# Side-chain swaps in a nanobody against an MqsA family antitoxin

The target was a bacterial MqsA family antitoxin from a type II toxin-antitoxin system, possibly a single domain of it. The site combined cysteine-bearing loops, glutamate-rich strands and one face of a helix, and the binder was a 115-residue nanobody.

Target sequence: MTCGICGETTTDGHVTVTLERGRTVAVFRGVPAQVCPQCGEEWVDGEDAKRLDAALAKLVEAGVQVDVRDYAAAA

Starting nanobody: QVQLVESGGGLVQAGGSLRLSCAASGFTSGYNYSAWYRQAPGKEREWVAAIRWNTGTTKYADSVKGRFTISRDNAKNTVYLQMNSLKPEDTAVYYCYVSNLERYWGQGTQVTVSA

Computed backbone of the complex, before any changes:
């Protein structure tokens, strides 16, 4: 893929995504992403991004303050 | 509402220095990545430098490596671009960029380097 920031070819990788909303901090390890070797930006697929946002919303609703987990893509 | 405000641009003679600032506010989900872009009239937007906040890792375009330094101040939620040894070809509007899952752009600040 082509990085939308610098135009370099991205590589397949897995990244740690940290999200904060209100009092909740959620860390998701092992998220599939295209990683730009030049500028270092991480490109998460739209379906994974939606899943991460939904997971964060549930943690916020449940009053969780800190959650660290391995990311699991849908089966 | 997320807002990014760039400042520090201006007119400078070749060989001079400028320091750009990008102050960020209004984030509800935080961000881990910041970068500077530039766009000269009639040209495509060009990536300049980036910093990843959680590791402090920095990256630079070849055209600015050794002359520009990106840095951050977490207490002020501000990203800086120190530009030294400026050349006329560095003349452009410089844009701040931040991201996590969502991406945000600043309005830009003009840098003009005269020969």
């Amino acid at each position: 893929m082509t990085c939308g920031i610098c135009g370099e070819t991205t590589t397949d990788g897995h990244v740690t995504v940290t999200l904060e909303r209100g009092r909740t901090v959620a860390v998701f390890r092992g998220v599939p992403a295209q990683v730009c070797p030049q500028c270092g930006e991480e490109w998460v697929d739209g379906e994974d991004a939606k899943r991460l946002d939904a997971a964060l919303a549930k943690l916020v609703e449940a009053g969780v303050q800190v959650d660290v987990r391995d990311y699991a893509a849908a089966a | 509402q997320v807002q990014l405000v760039e400042s520090g641009g201006g007119l400078v003679q070749a060989g001079g220095s400028l320091r750009l600032s990008c102050a960020a506010s209004g984030f509800t989900s935080g961000y881990n990545y910041s970068a500077w872009y530039r766009q000269a009239p009639g040209k495509e937007r060009e990536w300049v430098a980036a910093i990843r906040w959680n590791t402090g890792t920095t990256k630079y375009a070849d055209s600015v490596k050794g002359r520009f330094t990106i840095s951050r101040d977490n207490a002020k939620n501000t990203v800086y671009l120190q530009m030294n040894s400026l050349k006329p070809e560095d003349t452009a509007v410089y844009y701040c960029y931040v991201s996590n899952l969502e991406r945000y752009w600043g309005q830009g600040t003009q840098v003009t380097v005269s020969a």

Nothing was measured in the laboratory: the structures were predicted, and each effect was judged by a computed score. Each candidate was built on the running best and compared with it. Swaps always refer to the nanobody, whose residues are numbered sequentially rather than by an antibody scheme.

## 1. Tyr31Ile and Glu102Tyr

Neither Tyr31 in CDR1 nor Glu102 in CDR3 had a steady contact with the target. With both swapped, predicted binding was stronger, and this candidate became the running best.

Ile31 remained uninvolved, but Tyr102 packed against and hydrogen-bonded to target Asp53, while framework Trp105 gained contact with target Ile5. Replacing a negative charge near an aspartate with a hydrogen-bond donor plausibly helped, although the swaps were not separated.

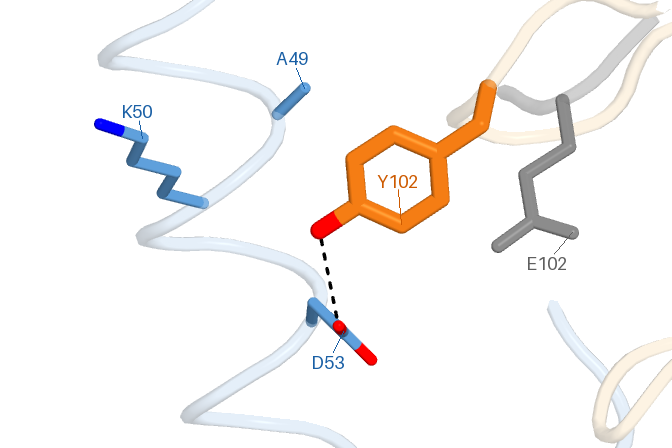
Glu102Tyr beside target Ala49, Lys50 and Asp53, with the old side chain gray, the new one orange and target residues blue. These views use one predicted model apiece and draw its polar contacts as dashes; the description keeps to bonds found in a majority of the models.

## 2. Thr28Ala and Tyr33Arg

In CDR1, the backbone of Thr28 hydrogen-bonded to target Arg21. Tyr33 lay against target Ile5, Cys39, Gly40 and Glu41 and bonded to the Cys39 backbone. The candidate was a far poorer predicted binder and was dropped.

Ala28 kept its backbone bond, whereas Arg33 made only a hydrogen bond to the target Gly40 backbone. Nanobody Arg52 lost its own bond there, and Trp47 lost contact with target Ile5 and Cys6. Removing the ring probably undermined this packed patch.

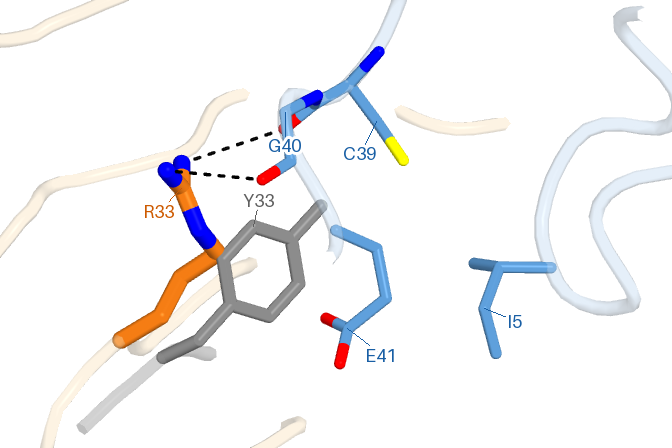
Tyr33Arg with target Ile5, Cys39, Gly40 and Glu41.

## 3. Tyr97Asn and Tyr102Glu

In CDR3, Tyr97 rested on target Ile5 and Glu41 and hydrogen-bonded to the latter, while Tyr102 engaged target Asp53. Predicted binding fell sharply, so neither swap was kept.

No reliable binding arrangement emerged. Because the starting design had docked with Glu102, suspicion fell mainly on Asn97, which is probably too short to replace the tyrosine.

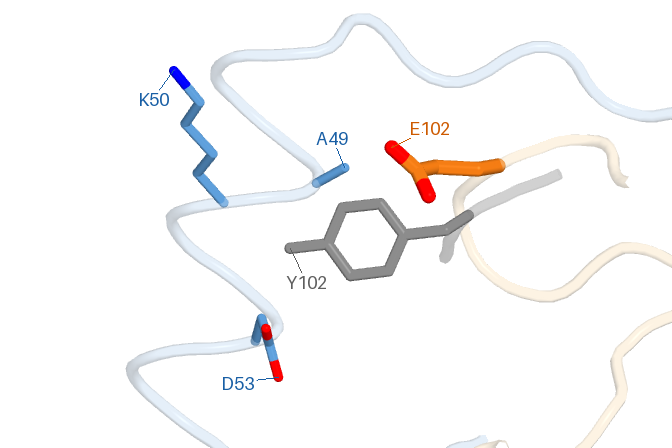
Tyr102Glu overlaid on the earlier pose, with target Ala49, Lys50 and Asp53.

## 4. Thr28Asp and Leu101Tyr

Thr28 reached target Arg21 through its backbone, and Leu101 in CDR3 sat among target Leu19, Ala49, Leu52 and Asp53. By the score, this candidate was far inferior, and it was discarded.

The nanobody could not be placed with confidence. A larger, hydroxyl-bearing ring may fit poorly in that mostly hydrophobic patch, but Asp28 could also have contributed.

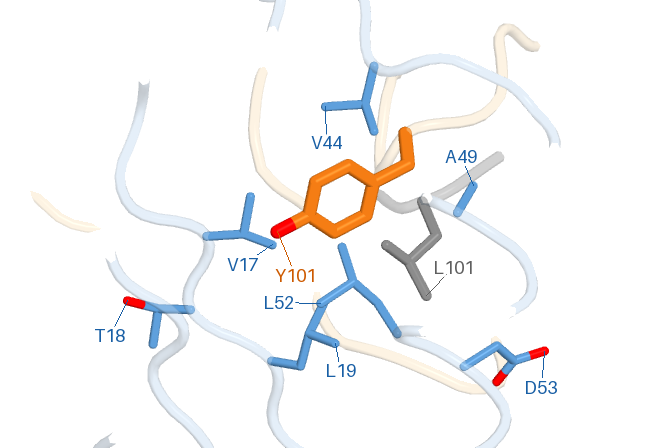
Leu101Tyr overlaid on the earlier pose, with target Leu19, Ala49, Leu52 and Asp53.

## 5. Lys59Ile and Tyr97Leu

Lys59 in CDR2 lay along target Cys39 and Gly40, and Tyr97 spanned target Ile5 and Glu41. Predicted binding was much weaker, leaving the running best in place.

The modelled complex was too uncertain to yield contacts. Leucine, though hydrophobic, cannot donate a side-chain hydrogen bond to a glutamate, which may explain the loss. The share due to Ile59 remained unknown.

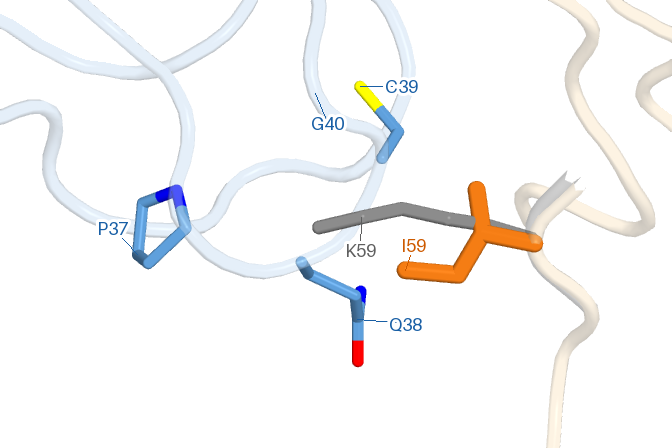
Lys59Ile overlaid on the earlier pose, with target Pro37, Gln38, Cys39 and Gly40.

## 6. Ser29Gly and Tyr33Phe

Ser29 in CDR1 hydrogen-bonded to target Arg21, and Tyr33 both covered the target's Cys39 loop and bonded to its backbone. The pair gave a better predicted binder, which became the running best.

Gly29 only grazed target Glu20, and nanobody Gly30 lost its backbone bond to that residue. Phe33 stayed against target Cys39, Gly40 and Glu41. Nanobody Ala35, Ala50 and Trp105 gained contacts with target Ile5, Cys39 and Trp43, respectively. The hydroxyl at position 33 thus appeared dispensable, and closer packing may have outweighed the lost bonds, though neither swap was tested alone.

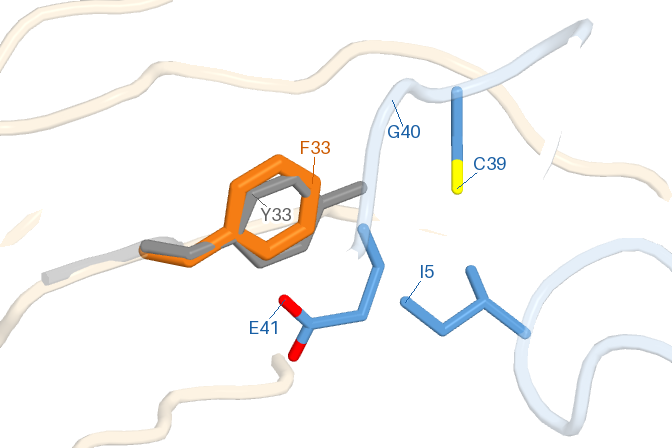
Tyr33Phe with target Ile5, Cys39, Gly40 and Glu41.

## 7. Asn32Asp and Ser99Gly

Asn32 in CDR1 hydrogen-bonded to the backbone of target Thr18, and Ser99 in CDR3 to target Glu41. Predicted binding was greatly reduced, and both swaps were abandoned.

No dependable pose was found. Each swap removed a side-chain hydrogen-bond donor, and Asp32 added negative charge against an acidic target, so either could have been responsible.

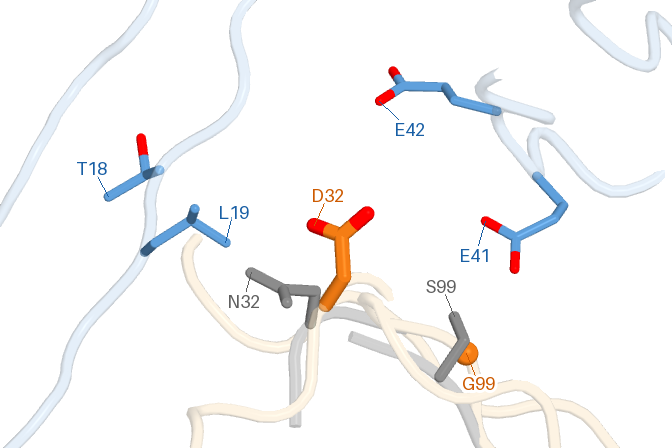
Asn32Asp and Ser99Gly overlaid on the earlier pose, with target Thr18, Leu19, Glu41 and Glu42.

## 8. Arg52Trp

Arg52 in CDR2 hydrogen-bonded to the target Gly40 backbone, formed salt bridges with target Glu41 and Glu42, and leaned on Glu42. This single swap made predicted binding far weaker and was rejected.

The complex lacked a well-defined arrangement. The rigid, bulky indole may have been hard to accommodate beside the target's strand.

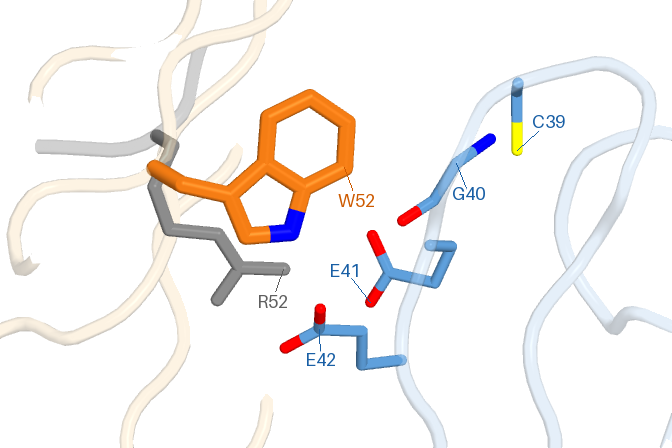
Arg52Trp with target Cys39, Gly40, Glu41 and Glu42.

## 9. Tyr97Ser and Leu101Ser

Tyr97 now contacted target Trp43 as well as Ile5 and Glu41, while Leu101 occupied the patch around target Leu19 and Leu52. The result, a much poorer predicted binder, was set aside.

Its position on the target was unresolved. Two small polar side chains presumably left both nonpolar surfaces uncovered.

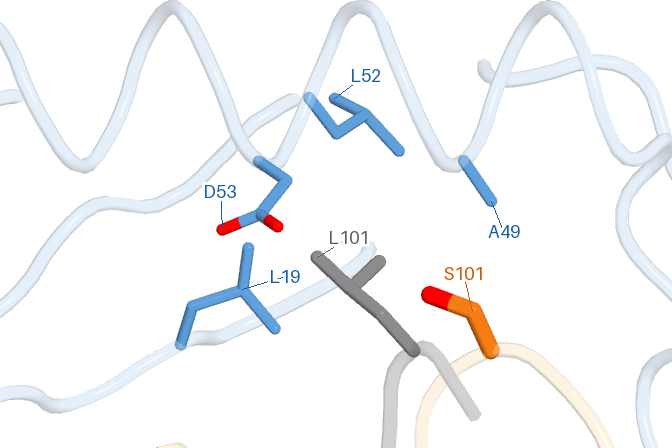
Leu101Ser overlaid on the earlier pose, with target Leu19, Ala49, Leu52 and Asp53.

## 10. Gly29Asp

Gly29 made only marginal contact with target Glu20. Predicted binding improved with aspartate, making this candidate the running best.

Asp29 packed against target Arg21 and formed a salt bridge with it, and nanobody Gly30 regained its backbone bond to target Glu20. These gains apparently outweighed any repulsion from nearby target Asp53. Here the benefit could be assigned to one swap.

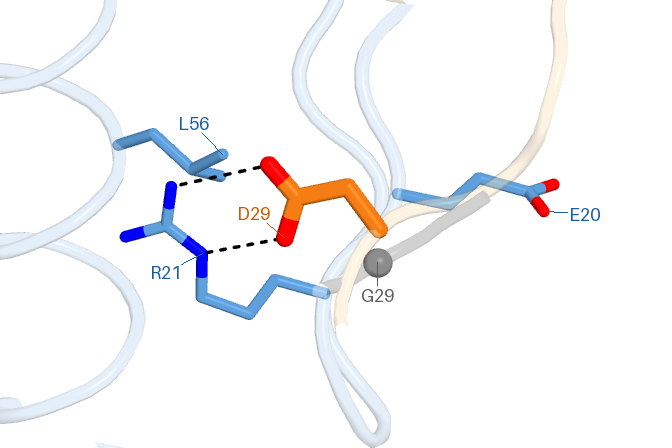
Gly29Asp with target Glu20, Arg21 and Leu56.

## 11. Ser99Thr and Leu101Phe

Ser99 hydrogen-bonded to target Glu41, and Leu101 contacted target Leu19, Ala49, Leu52 and Asp53. The candidate proved far inferior by the score and was not carried forward.

Phe101 kept the same partners, but Thr99 scarcely reached target Glu41. Nanobody Asn32 lost its bond to target Thr18, and Ala50 and Arg52 lost packing contacts. Branching at position 99 or the ring at 101 may have shifted the interface.

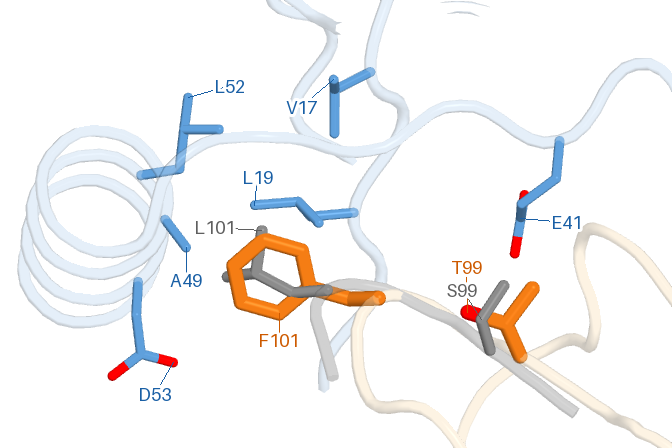
Leu101Phe and Ser99Thr with target Leu19, Glu41, Ala49, Leu52 and Asp53.

## 12. Asp29Glu and Gly30Pro

Asp29 was paired with target Arg21, and Gly30 in CDR1 shared a backbone hydrogen bond with target Glu20. Weaker predicted binding followed, so the running best stood.

Glu29 preserved the salt bridge. Pro30 touched target Glu20 without the backbone bond, and nanobody Arg52 no longer packed against target Glu42. Proline, which lacks an amide hydrogen and restricts the backbone, was the likelier cause.

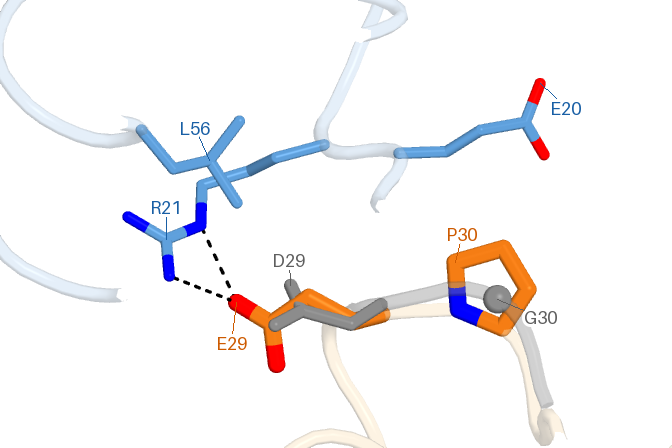
Asp29Glu and Gly30Pro with target Glu20, Arg21 and Leu56.

## 13. Gly30Gln and Ser99Arg

Gly30 bonded to the target Glu20 backbone, and Ser99 to target Glu41. Predicted binding was essentially unchanged, and the swaps were not adopted.

Gln30 kept the backbone bond and added packing on target Glu20, while Arg99 formed a salt bridge with target Glu41. Lost packing by nanobody Ala50 and Arg52 may have offset these gains. Position 99 could evidently hold a long side chain that still engaged the glutamate.

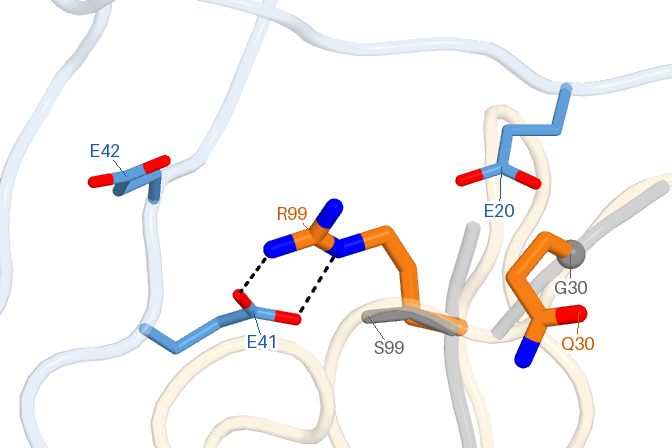
Ser99Arg and Gly30Gln with target Glu20, Glu41 and Glu42.

## 14. Arg52Ser

Arg52 bonded to the target Gly40 backbone and met target Glu42 through packing and a salt bridge. With serine, predicted binding stayed about the same, and arginine was retained.

Ser52 made no lasting contact with the target. The arginine's interactions therefore seemed to add little overall, suggesting that tryptophan had hurt through its bulk rather than through lost charge.

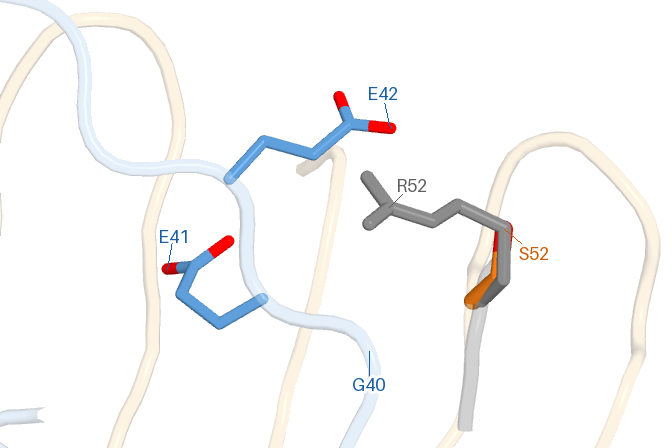
Arg52Ser with target Gly40, Glu41 and Glu42.

## 15. Arg52Lys

This swap replaced the same arginine, with its contacts to target Gly40 and Glu42. The candidate was comparable by the score and did not displace the running best.

Lys52 kept only the salt bridge to target Glu42, consistent with a position that tolerated small or flexible side chains.

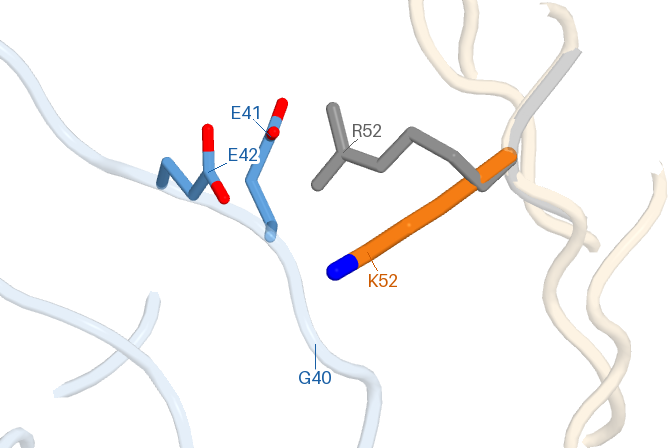
Arg52Lys with target Gly40, Glu41 and Glu42.

## 16. Thr28Ile and Gly30Ser

Thr28 now only brushed target Glu20, Arg21 and Gly22, while Gly30 held its backbone bond to Glu20. There was no appreciable change in predicted binding, and neither swap was kept.

Ile28 packed against target Arg21, but nanobody Asp29 ceased to do so. Ser30 retained the backbone bond and added packing and another hydrogen bond with target Glu20. The contacts did not clearly explain why these additions brought no gain.

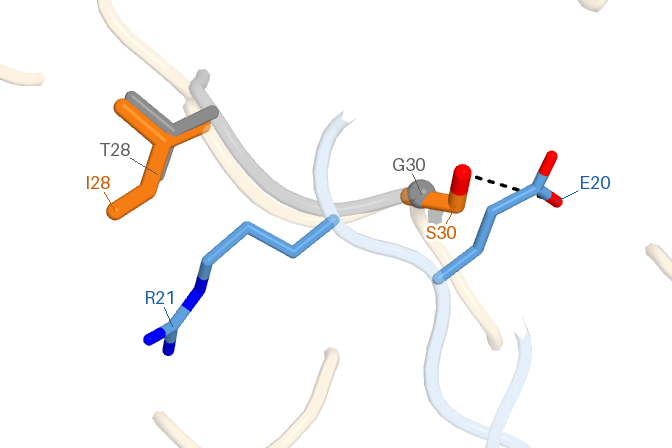
Thr28Ile and Gly30Ser with target Glu20 and Arg21.

## 17. Ser99Asp

Ser99 donated a hydrogen bond to target Glu41. Aspartate made the nanobody a far poorer predicted binder and was rejected.

No credible pose remained. The swap probably replaced a favorable bond with repulsion between two carboxylates, in keeping with the tolerance of arginine here.

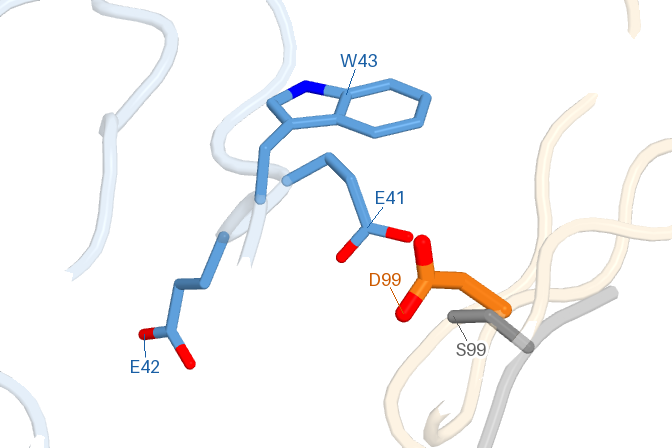
Ser99Asp overlaid on the earlier pose, with target Glu41, Glu42 and Trp43.

## The best design

Candidate 10 was the best overall. It carried Ser29Asp (by way of glycine), Tyr31Ile, Tyr33Phe and Glu102Tyr. Its predicted binding was far stronger than that of the starting design, and its interface was modelled with confidence.

Final nanobody: QVQLVESGGGLVQAGGSLRLSCAASGFTDGINFSAWYRQAPGKEREWVAAIRWNTGTTKYADSVKGRFTISRDNAKNTVYLQMNSLKPEDTAVYYCYVSNLYRYWGQGTQVTVSA

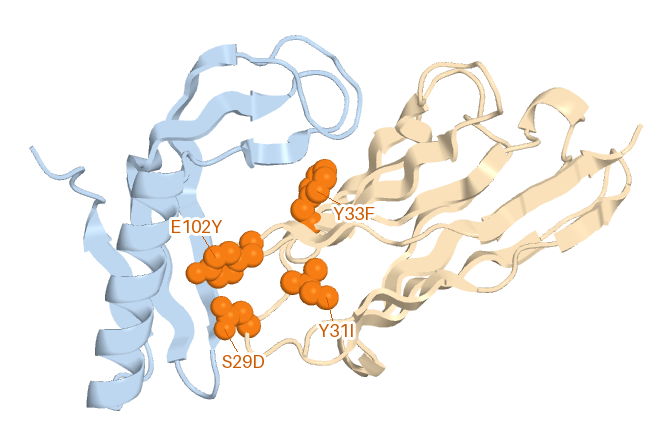
The final complex, with the target pale blue, the nanobody pale orange and side chains that differ from the start as orange spheres.

## What the predictions favored

The predictions favored hydrogen-bond donors or positive charge around target Glu41, supplied by nanobody Tyr97, Ser99 and Arg103. They also favored aromatic cover over the loops bearing target Ile5 and Cys39, provided by nanobody Phe33, Trp47, Tyr97 and Trp105. Leu101 suited the patch around target Leu19, Ala49 and Leu52, with Tyr102 bonding to target Asp53 beside it. In CDR1, the preferred arrangement was Asp29 opposite target Arg21, with backbone pairing at position 30 and Asn32 bonded to the target Thr18 backbone.

The clearest swaps to avoid were aspartate at position 99 and tryptophan at 52, although serine and lysine were tolerated at 52. Replacing Tyr97 or Leu101, or introducing Pro30, Asp32, Arg33, Ile59, Gly99 or Thr99, also accompanied weaker predicted binding. Those swaps were made only in pairs, so their individual effects remained uncertain.